A methionine at the end of a helix, with two more close by, marks this site on the Putative host cell surface-exposed lipoprotein Ltp-like HTH region domain-containing protein of Gordonia mangrovi. It offers an antibody Fv both a flexible nonpolar side chain and accessible backbone.

Target: MMGMSKQGLIRQLSSDAGDGFSVKDATVAVNHIEQQGDVDWNAEAVEAGQAYLDMMGMSRSGLIQQLTSDAGDQFTLEQATYAADQLGV

Starting Fv: VH: EVQLVESGGGLVQPGGSLRLSCAASGFTSEYYVTHWVRQAPGKGLEWVASIGGQNSNTYYADSVKGRFTISADTSKNTAYLQMNSLRAEDTAVYYCARLPFPSEETDQGRAYYWGQGTLVTVSS VL: DIQMTQSPSSLSASVGDRVTITCRASQSVSRFFAWYQQKPGKAPKLLIYSAFILQSGVPSRFSGSRSGTDFTLTISSLQPEDFATYYCQQLSSTFASLTFGQGTKVEIK

The predicted pose of the binder on its target:
Amino acid sequence: MMGMSKQGLIRQLSSDAGDGFSVKDATVAVNHIEQQGDVDWNAEAVEAGQAYLDMMGMSRSGLIQQLTSDAGDQFTLEQATYAADQLGV
Amino acid sequence: EVQLVESGGGLVQPGGSLRLSCAASGFTSEYYVTHWVRQAPGKGLEWVASIGGQNSNTYYADSVKGRFTISADTSKNTAYLQMNSLRAEDTAVYYCARLPFPSEETDQGRAYYWGQGTLVTVSS
Amino acid sequence: DIQMTQSPSSLSASVGDRVTITCRASQSVSRFFAWYQQKPGKAPKLLIYSAFILQSGVPSRFSGSRSGTDFTLTISSLQPEDFATYYCQQLSSTFASLTFGQGTKVEIK
């Protein structure tokens, strides 16, 4: 999903709402993708984190803050911590 | 108040050189990327180069690769664009832009901030 | 390289109209997609980042959406101050490169 969290994807789908998508309908769609095993949120967090490190570099705490931010990526703390560990920060 | 101020534009002959500066003030964010973007008269926006604020990684558009060099002096909070082997098609207003990341605590939220631009004219 | 095809190149509309501008990316895209407004003689102003998040201070009549590689900027009720040129922009997550659409000039009748 191009480094996108579950909540980030729900937000994106519900922002398409010129067609009447609701947060509820977006959540159902994302839950379906998750149940099919078509997404690994930890892997998405690593992909997002790698992009930040490549673009500008960040400390561990800076990266976790960016990945969990309500206005930004909205990964869970567990997912962001996993990503920071895998990326060696 | 956050501000970006470009300088160093001017008239130069083909094959010449100019150095542009982008002085930043009022930013509190530790993490950011700085871009140079240009706009030829009557034309759209064209990305030129980027530099990472912490890691100083650089990226260039194919049209300028090998001729332009982006750099930064973090102690002066200033980015530079060294433009060599200038061509008529490099004539444009050059903007710098900065994208800070979420350690920024301002009422403006997350934003690309843009300077007002500096004009570069390459003409014989 | 990502190509951004923006349409229409220009449009005329009345105050109160719903206006839609579309950008198509030539390949899979990062989450770093933005819409800008530019008025004559001024620097571009960020309207929407991450395809759908409204920049602080931008009126709620602006919205962004995405379907695959198609991105849409919508102005729900056009106002006189919305006369401007609009650009889409993609940031490559791997290389920090930017690609802009060619722009859409919105003229108020």

All structures and binding effects described here are computed predictions, not laboratory measurements. Numbering is sequential along each chain; binder residues carry VH or VL, and unprefixed residues are the target's.

That methionine is Met56. Initially, VH Tyr31 and VH Phe101 rest against it and Met58, while the second VH binding loop, CDR-H2, hydrogen-bonds to the backbone around it. Each step mutates the parent, the best design so far.

## Step 1: VH N55T and F101Q

VH Asn55 bonds to the backbone of Leu53, Asp54 and Met56; VH Phe101 covers Tyr52 and the three methionines. Against the parent, predicted binding is much weaker. No reliable pose emerges, so lost hydrogen bonds and nonpolar packing are only plausible causes.

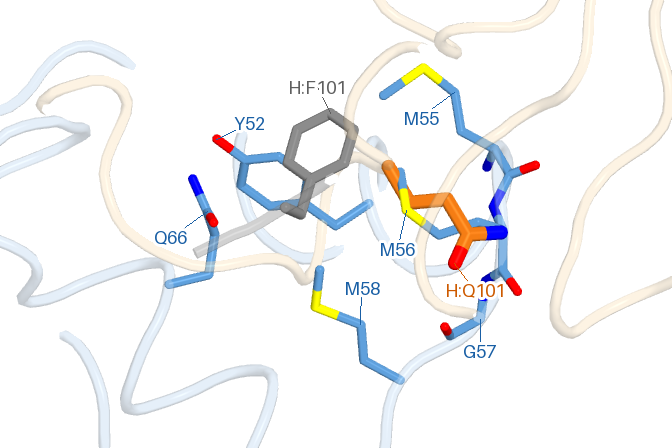
VH F101Q overlaid on the parent's pose near Tyr52 and Met56, with the old side chain gray, the new orange and target residues blue. Dashes in these pictures mark polar contacts in a single prediction; only those that persist from model to model count as bonds in the text.

## Step 2: VH P102V and Q108E

VH Pro102 touches Gln66; VH Gln108 has no steady partner. The modelled interface is likely better than the parent's, and both mutations are kept. The valine contacts Gln65 and Gln66 and makes a backbone hydrogen bond to Gln66, perhaps helped by losing proline's ring. The glutamate merely grazes Ala71.

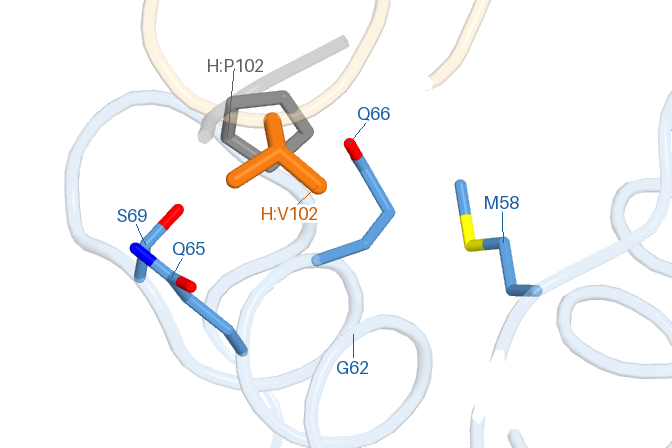
VH P102V beside Gln65 and Gln66.

## Step 3: VH G53M and R110N, VL L91W

The original residues brush Met56, Ala71 and Met55, respectively. Per the model, the trio probably lowers affinity. The asparagine bonds to Gln66 and Ala71, the tryptophan meets Met55, and the new methionine hardly engages Met56. These contacts do not explain the loss.

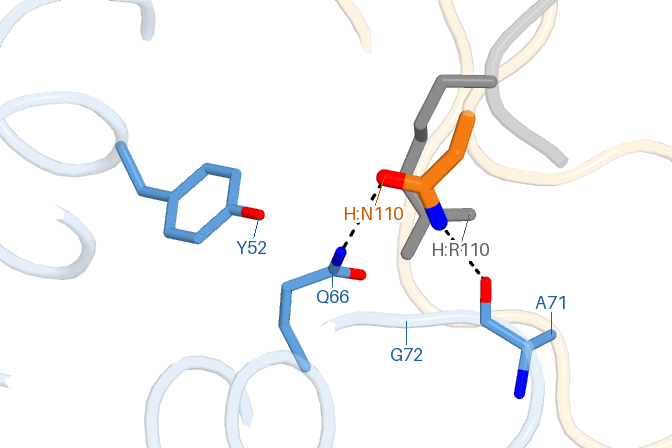
VH R110N beside Gln66 and Ala71.

## Step 4: VH V102R, VL R31N

VH Val102 lies against Gln65 and Gln66; VL Arg31 bonds to Tyr52 and forms a salt bridge with Asp73. Relative to the parent, the pair is predicted weaker. The new arginine takes over Asp73, and the asparagine turns to Gln12 and Ser15. The pose shifts and VH Gln54 loses its bond to Met56, a possible cause.

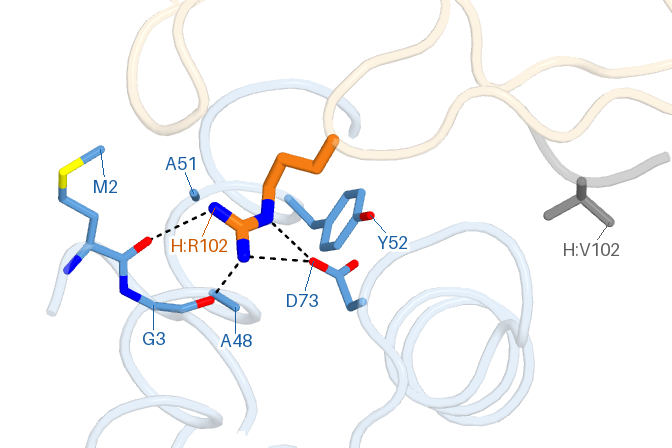
VH V102R near Tyr52 and Asp73, with the parent overlaid on the new pose.

## Step 5: VH E108T, VL R31L and T94E

VL Arg31 holds Tyr52 and Asp73, while the other two positions contribute little contact. The computed interface is likely about equal to that of the parent, which stays. The leucine only skims Met2, but VH Arg110 now pairs with Asp73, possibly compensating.

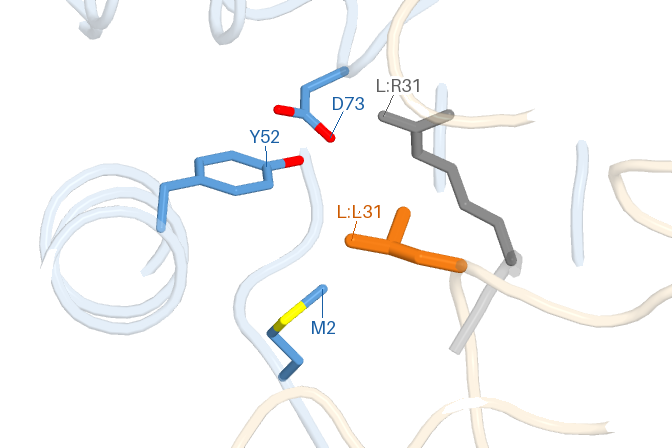
VL R31L near Met2, Tyr52 and Asp73, with the parent overlaid on the new pose.

## Step 6: VH Y31A and Q54I, VL F52R

VH Tyr31 contacts Met58, Ser59 and Gly62, VH Gln54 bonds to Met56, and VL Phe52 touches Gln12 and Gly18. The model suggests a large drop in affinity. It finds no dependable pose; removing two contacting rings may contribute.

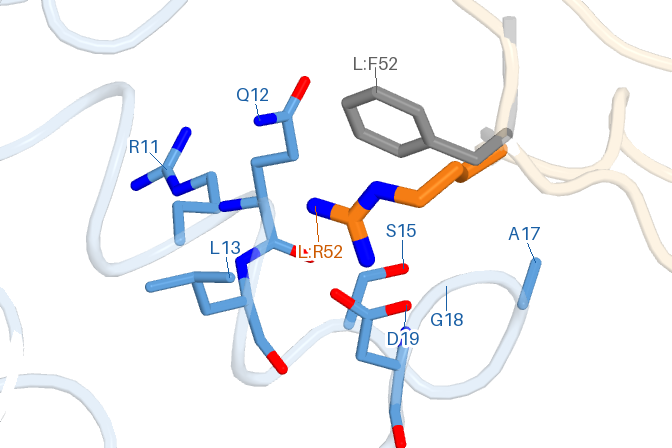
VL F52R overlaid on the parent's pose near Arg11, Gln12 and Gly18.

## Step 7: VH V33I and S103G, VL A51I

VH Val33 rests on Met55 and Met56, VH Ser103 grazes Gln65, and VL Ala51 has no stable contact. Versus the parent, predicted binding is stronger, and all three carry forward. VH Ile33 meets the same methionines, perhaps filling the space better. The glycine has no steady partner, and VL Ile51 brushes Gln12. No single mutation can be credited.

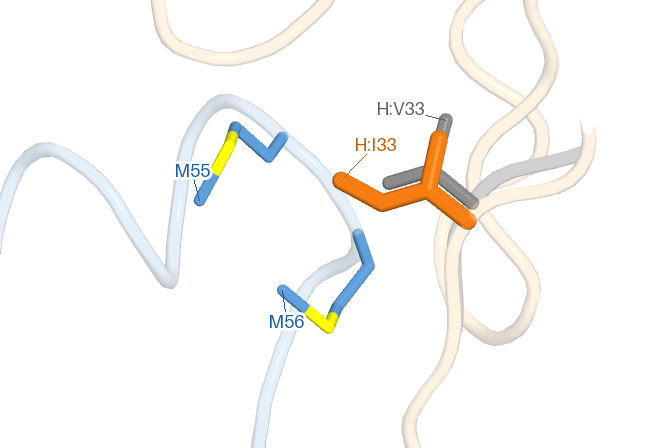
VH V33I beside Met55 and Met56.

## Step 8: VH R110L, VL S93T

VH Arg110 touches Ala71 and bonds to its backbone; VL Ser93 makes no lasting contact. The predicted interface likely improves on the parent's, and both are retained. The threonine reaches Met55, the leucine lightly touches Gln66, Ala71 and Gly72, and VH Glu104 gains bonds to Ser59 and Ser61. Either the added packing or these indirect gains could be responsible.

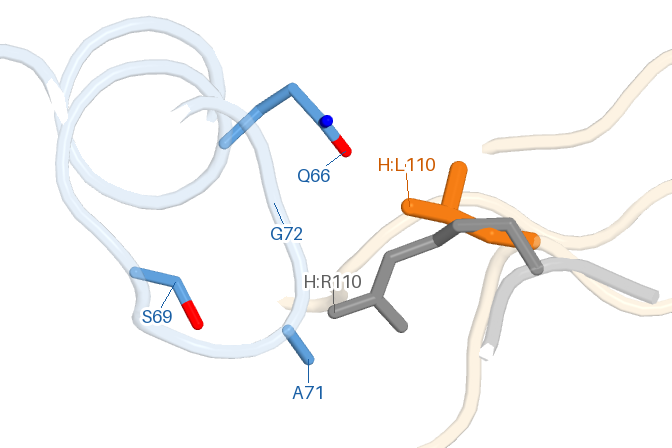
VH R110L near Gln66, Ala71 and Gly72.

## Step 9: VH G52S, VL T93Y

VH Gly52 skims Met55 and Met56; VL Thr93 sits against Met55. By the model's estimate, affinity probably falls sharply. The serine presses on Met56 and the tyrosine on Ala51 and Met55, but CDR-H2 loses bonds to Leu53 and Met56. A side chain replacing glycine may displace that loop.

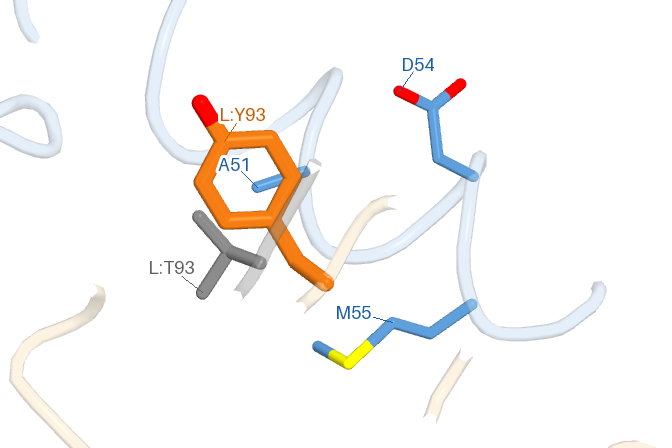
VL T93Y beside Ala51 and Met55.

## Step 10: VL R31T, S92Y and T93Y

VL Arg31 engages Gly72 and Asp73; the other two lie by Met55. Compared with the parent, modelled binding is far weaker. The salt bridge disappears, and of the tyrosines only VL Tyr93 finds partners, Ala51 and Tyr52. Added bulk may drive the accompanying pose shift, which separates VH Glu104 from Ser61.

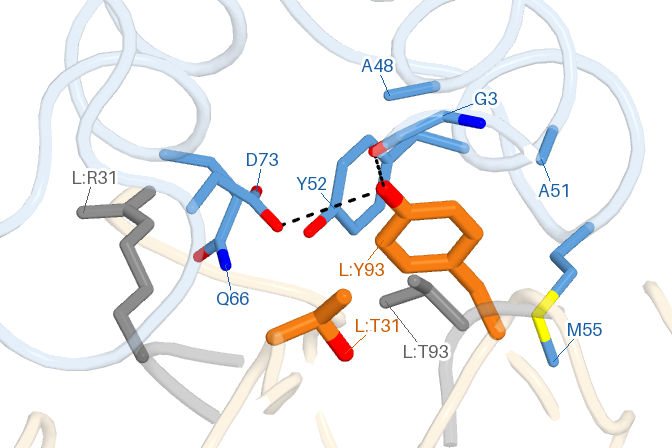
VL R31T and T93Y near Ala51, Tyr52 and Asp73, with the parent overlaid on the new pose.

## Step 11: VH F101K and G103T

VH Phe101 nestles among Tyr52, Met56, Met58 and Gln66; VH Gly103 grazes Gln65. The computed interface is likely much worse than the parent's. The lysine scarcely reaches Gln66, and the threonine adds no contact. A charged group probably suits this largely nonpolar patch poorly.

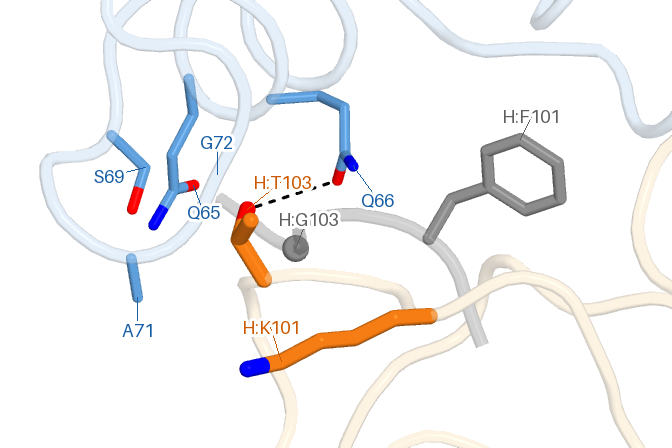
VH F101K and G103T near Gln65 and Gln66, with the parent overlaid on the new pose.

## Step 12: VH Y31F, Y32H and N55S

VH Tyr31 bonds to Ser59, VH Tyr32 brushes Met56, and VH Asn55 grips the helix end. Per the model, affinity probably drops steeply. The histidine remains marginal, the phenylalanine cannot keep the Ser59 bonds, and the serine exchanges the Leu53 and Asp54 backbone for that of Met55. Either polar loss could matter.

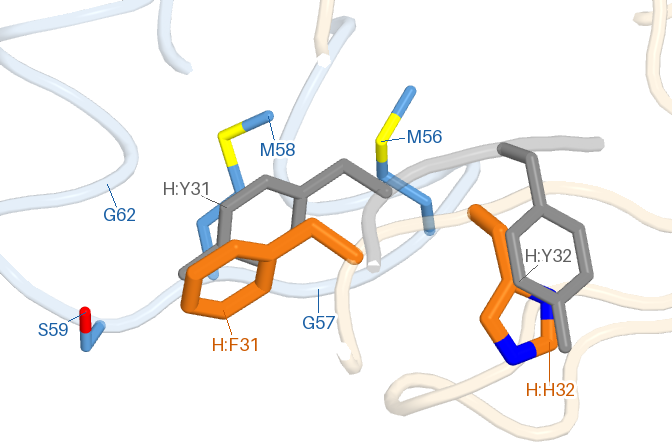
VH Y31F and Y32H near Met56, Met58 and Ser59.

## Step 13: VL F32D and A96V

VL Phe32 leans on Tyr52, and VL Ala96 on Met55. Against the parent, expected binding is much weaker. The aspartate finds no steady partner, the valine only skims Met55, and CDR-H2 loses bonds to Asp54 and Met56. Lost aromatic packing and a disturbed loop may both contribute.

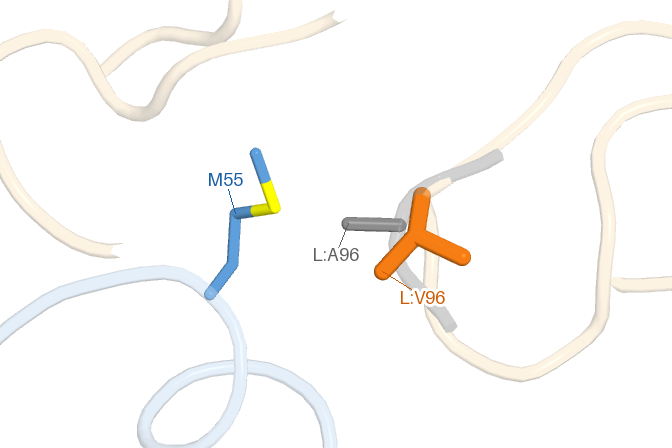
VL A96V beside Met55.

## Step 14: VH Y31H and N55S

The parent's tyrosine contacts Met58, Ser59 and Gly62, and its asparagine caps the helix. The predicted interface is likely far poorer than the parent's. Histidine keeps a bond to Ser59 but leaves Gly62. Serine again misses Leu53 and Asp54, suggesting it is too short, although it is not tested alone.

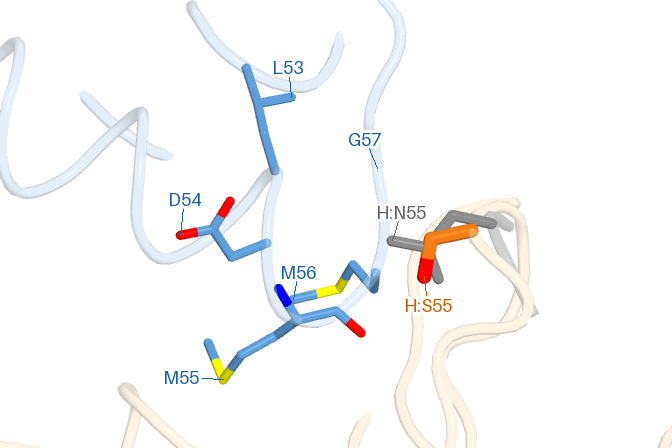
VH N55S beside Leu53, Asp54, Met55 and Met56.

## Step 15: VH Y31N and G52T

VH Tyr31 bonds to Ser59, and VH Gly52 lies just within reach of Met55 and Met56. The model points to greatly reduced affinity. Both replacements touch Met56, but the Ser59 bonds vanish and CDR-H2 loses bonds as in step 9, again suggesting crowding.

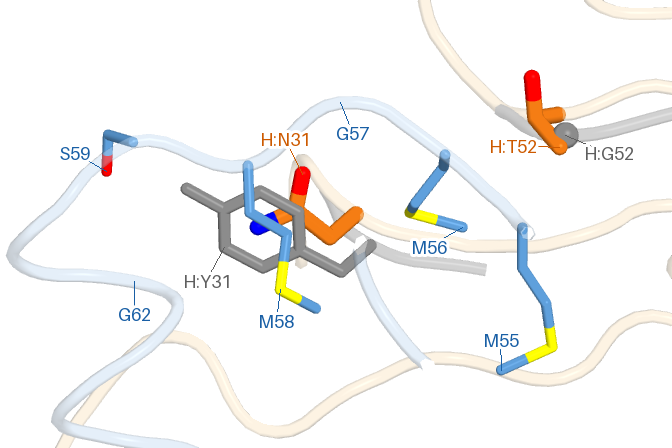
VH Y31N and G52T near Met56, Met58 and Ser59.

## Step 16: VH G52R, G53K and F101L

Both glycines graze Met56, while VH Phe101 spans Tyr52, Met56, Met58 and Gln66. Next to the parent, computed binding is far weaker. Leucine preserves the ring's partners, arginine bonds to the Met55 backbone, and lysine makes no steady contact. The pose shifts and CDR-H2 again loses bonds, plausibly through its added bulk.

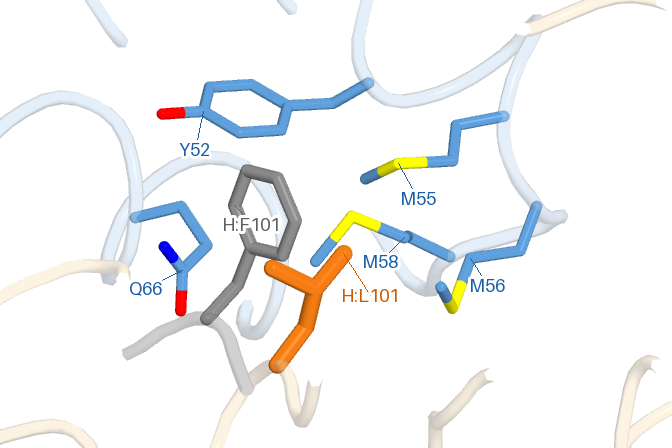
VH F101L among Tyr52, Met55, Met56, Met58 and Gln66.

## Step 17: VH Q54S, VL A96V

VH Gln54 pairs backbones with Met56 and touches Gly57; VL Ala96 meets Met55. The modelled interface is likely much worse than the parent's. Serine bonds to the Gly57 backbone and valine keeps Met55, but VH Asn55 loses its bonds to the helix end. Both A96V variants disturb this asparagine, hinting that valine is too large.

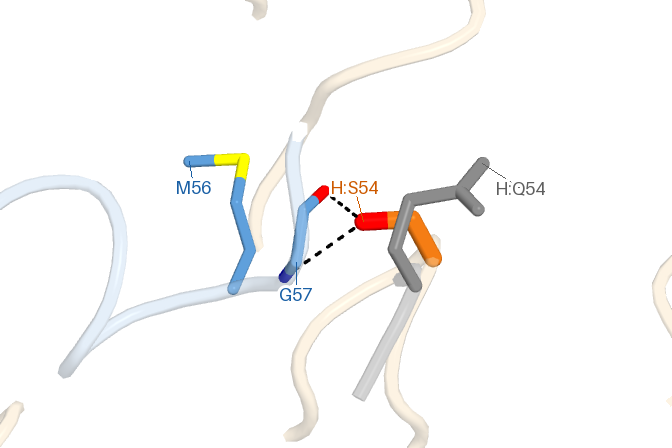
VH Q54S beside Met56 and Gly57.

## The resulting design

The best design comes from step 8 and carries VH V33I, P102V, S103G, Q108E and R110L with VL A51I and S93T. Its predicted binding is far better than the starting Fv's, with moderate confidence in the interface.

Sequence: VH: EVQLVESGGGLVQPGGSLRLSCAASGFTSEYYITHWVRQAPGKGLEWVASIGGQNSNTYYADSVKGRFTISADTSKNTAYLQMNSLRAEDTAVYYCARLPFVGEETDEGLAYYWGQGTLVTVSS VL: DIQMTQSPSSLSASVGDRVTITCRASQSVSRFFAWYQQKPGKAPKLLIYSIFILQSGVPSRFSGSRSGTDFTLTISSLQPEDFATYYCQQLSTTFASLTFGQGTKVEIK

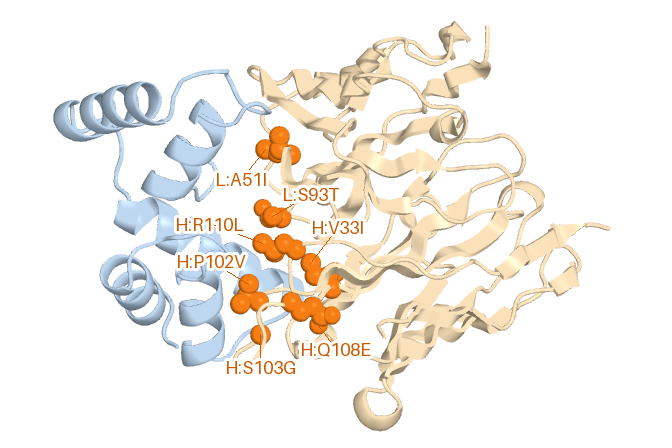
The whole complex, with the target pale blue, the binder pale orange and mutated side chains as orange spheres.

Because mutations come in groups, preferences at single positions are inferences. The predictions favor nonpolar cover for the methionines and Tyr52: phenylalanine at VH 101 and VL 32, isoleucine at VH 33, and compact threonine and alanine at VL 93 and 96. Valine at VH 102 extends the packing to Gln65 and Gln66.

Around this patch they favor well-placed hydrogen bonds: VH Asn55 and the VH Gln54 backbone at the helix end, VH Tyr31 at Ser59, and VH Glu104 at Ser59 and Ser61. VL Arg31 seems replaceable in at least one setting where another arginine meets Asp73. The predictions disfavor polar or charged replacements for the contacting phenylalanines, any side chain tried at VH 52, and extra bulk at VH 53, VL 93 or VL 96, especially where new contacts cost CDR-H2 its hold on the backbone around Met56.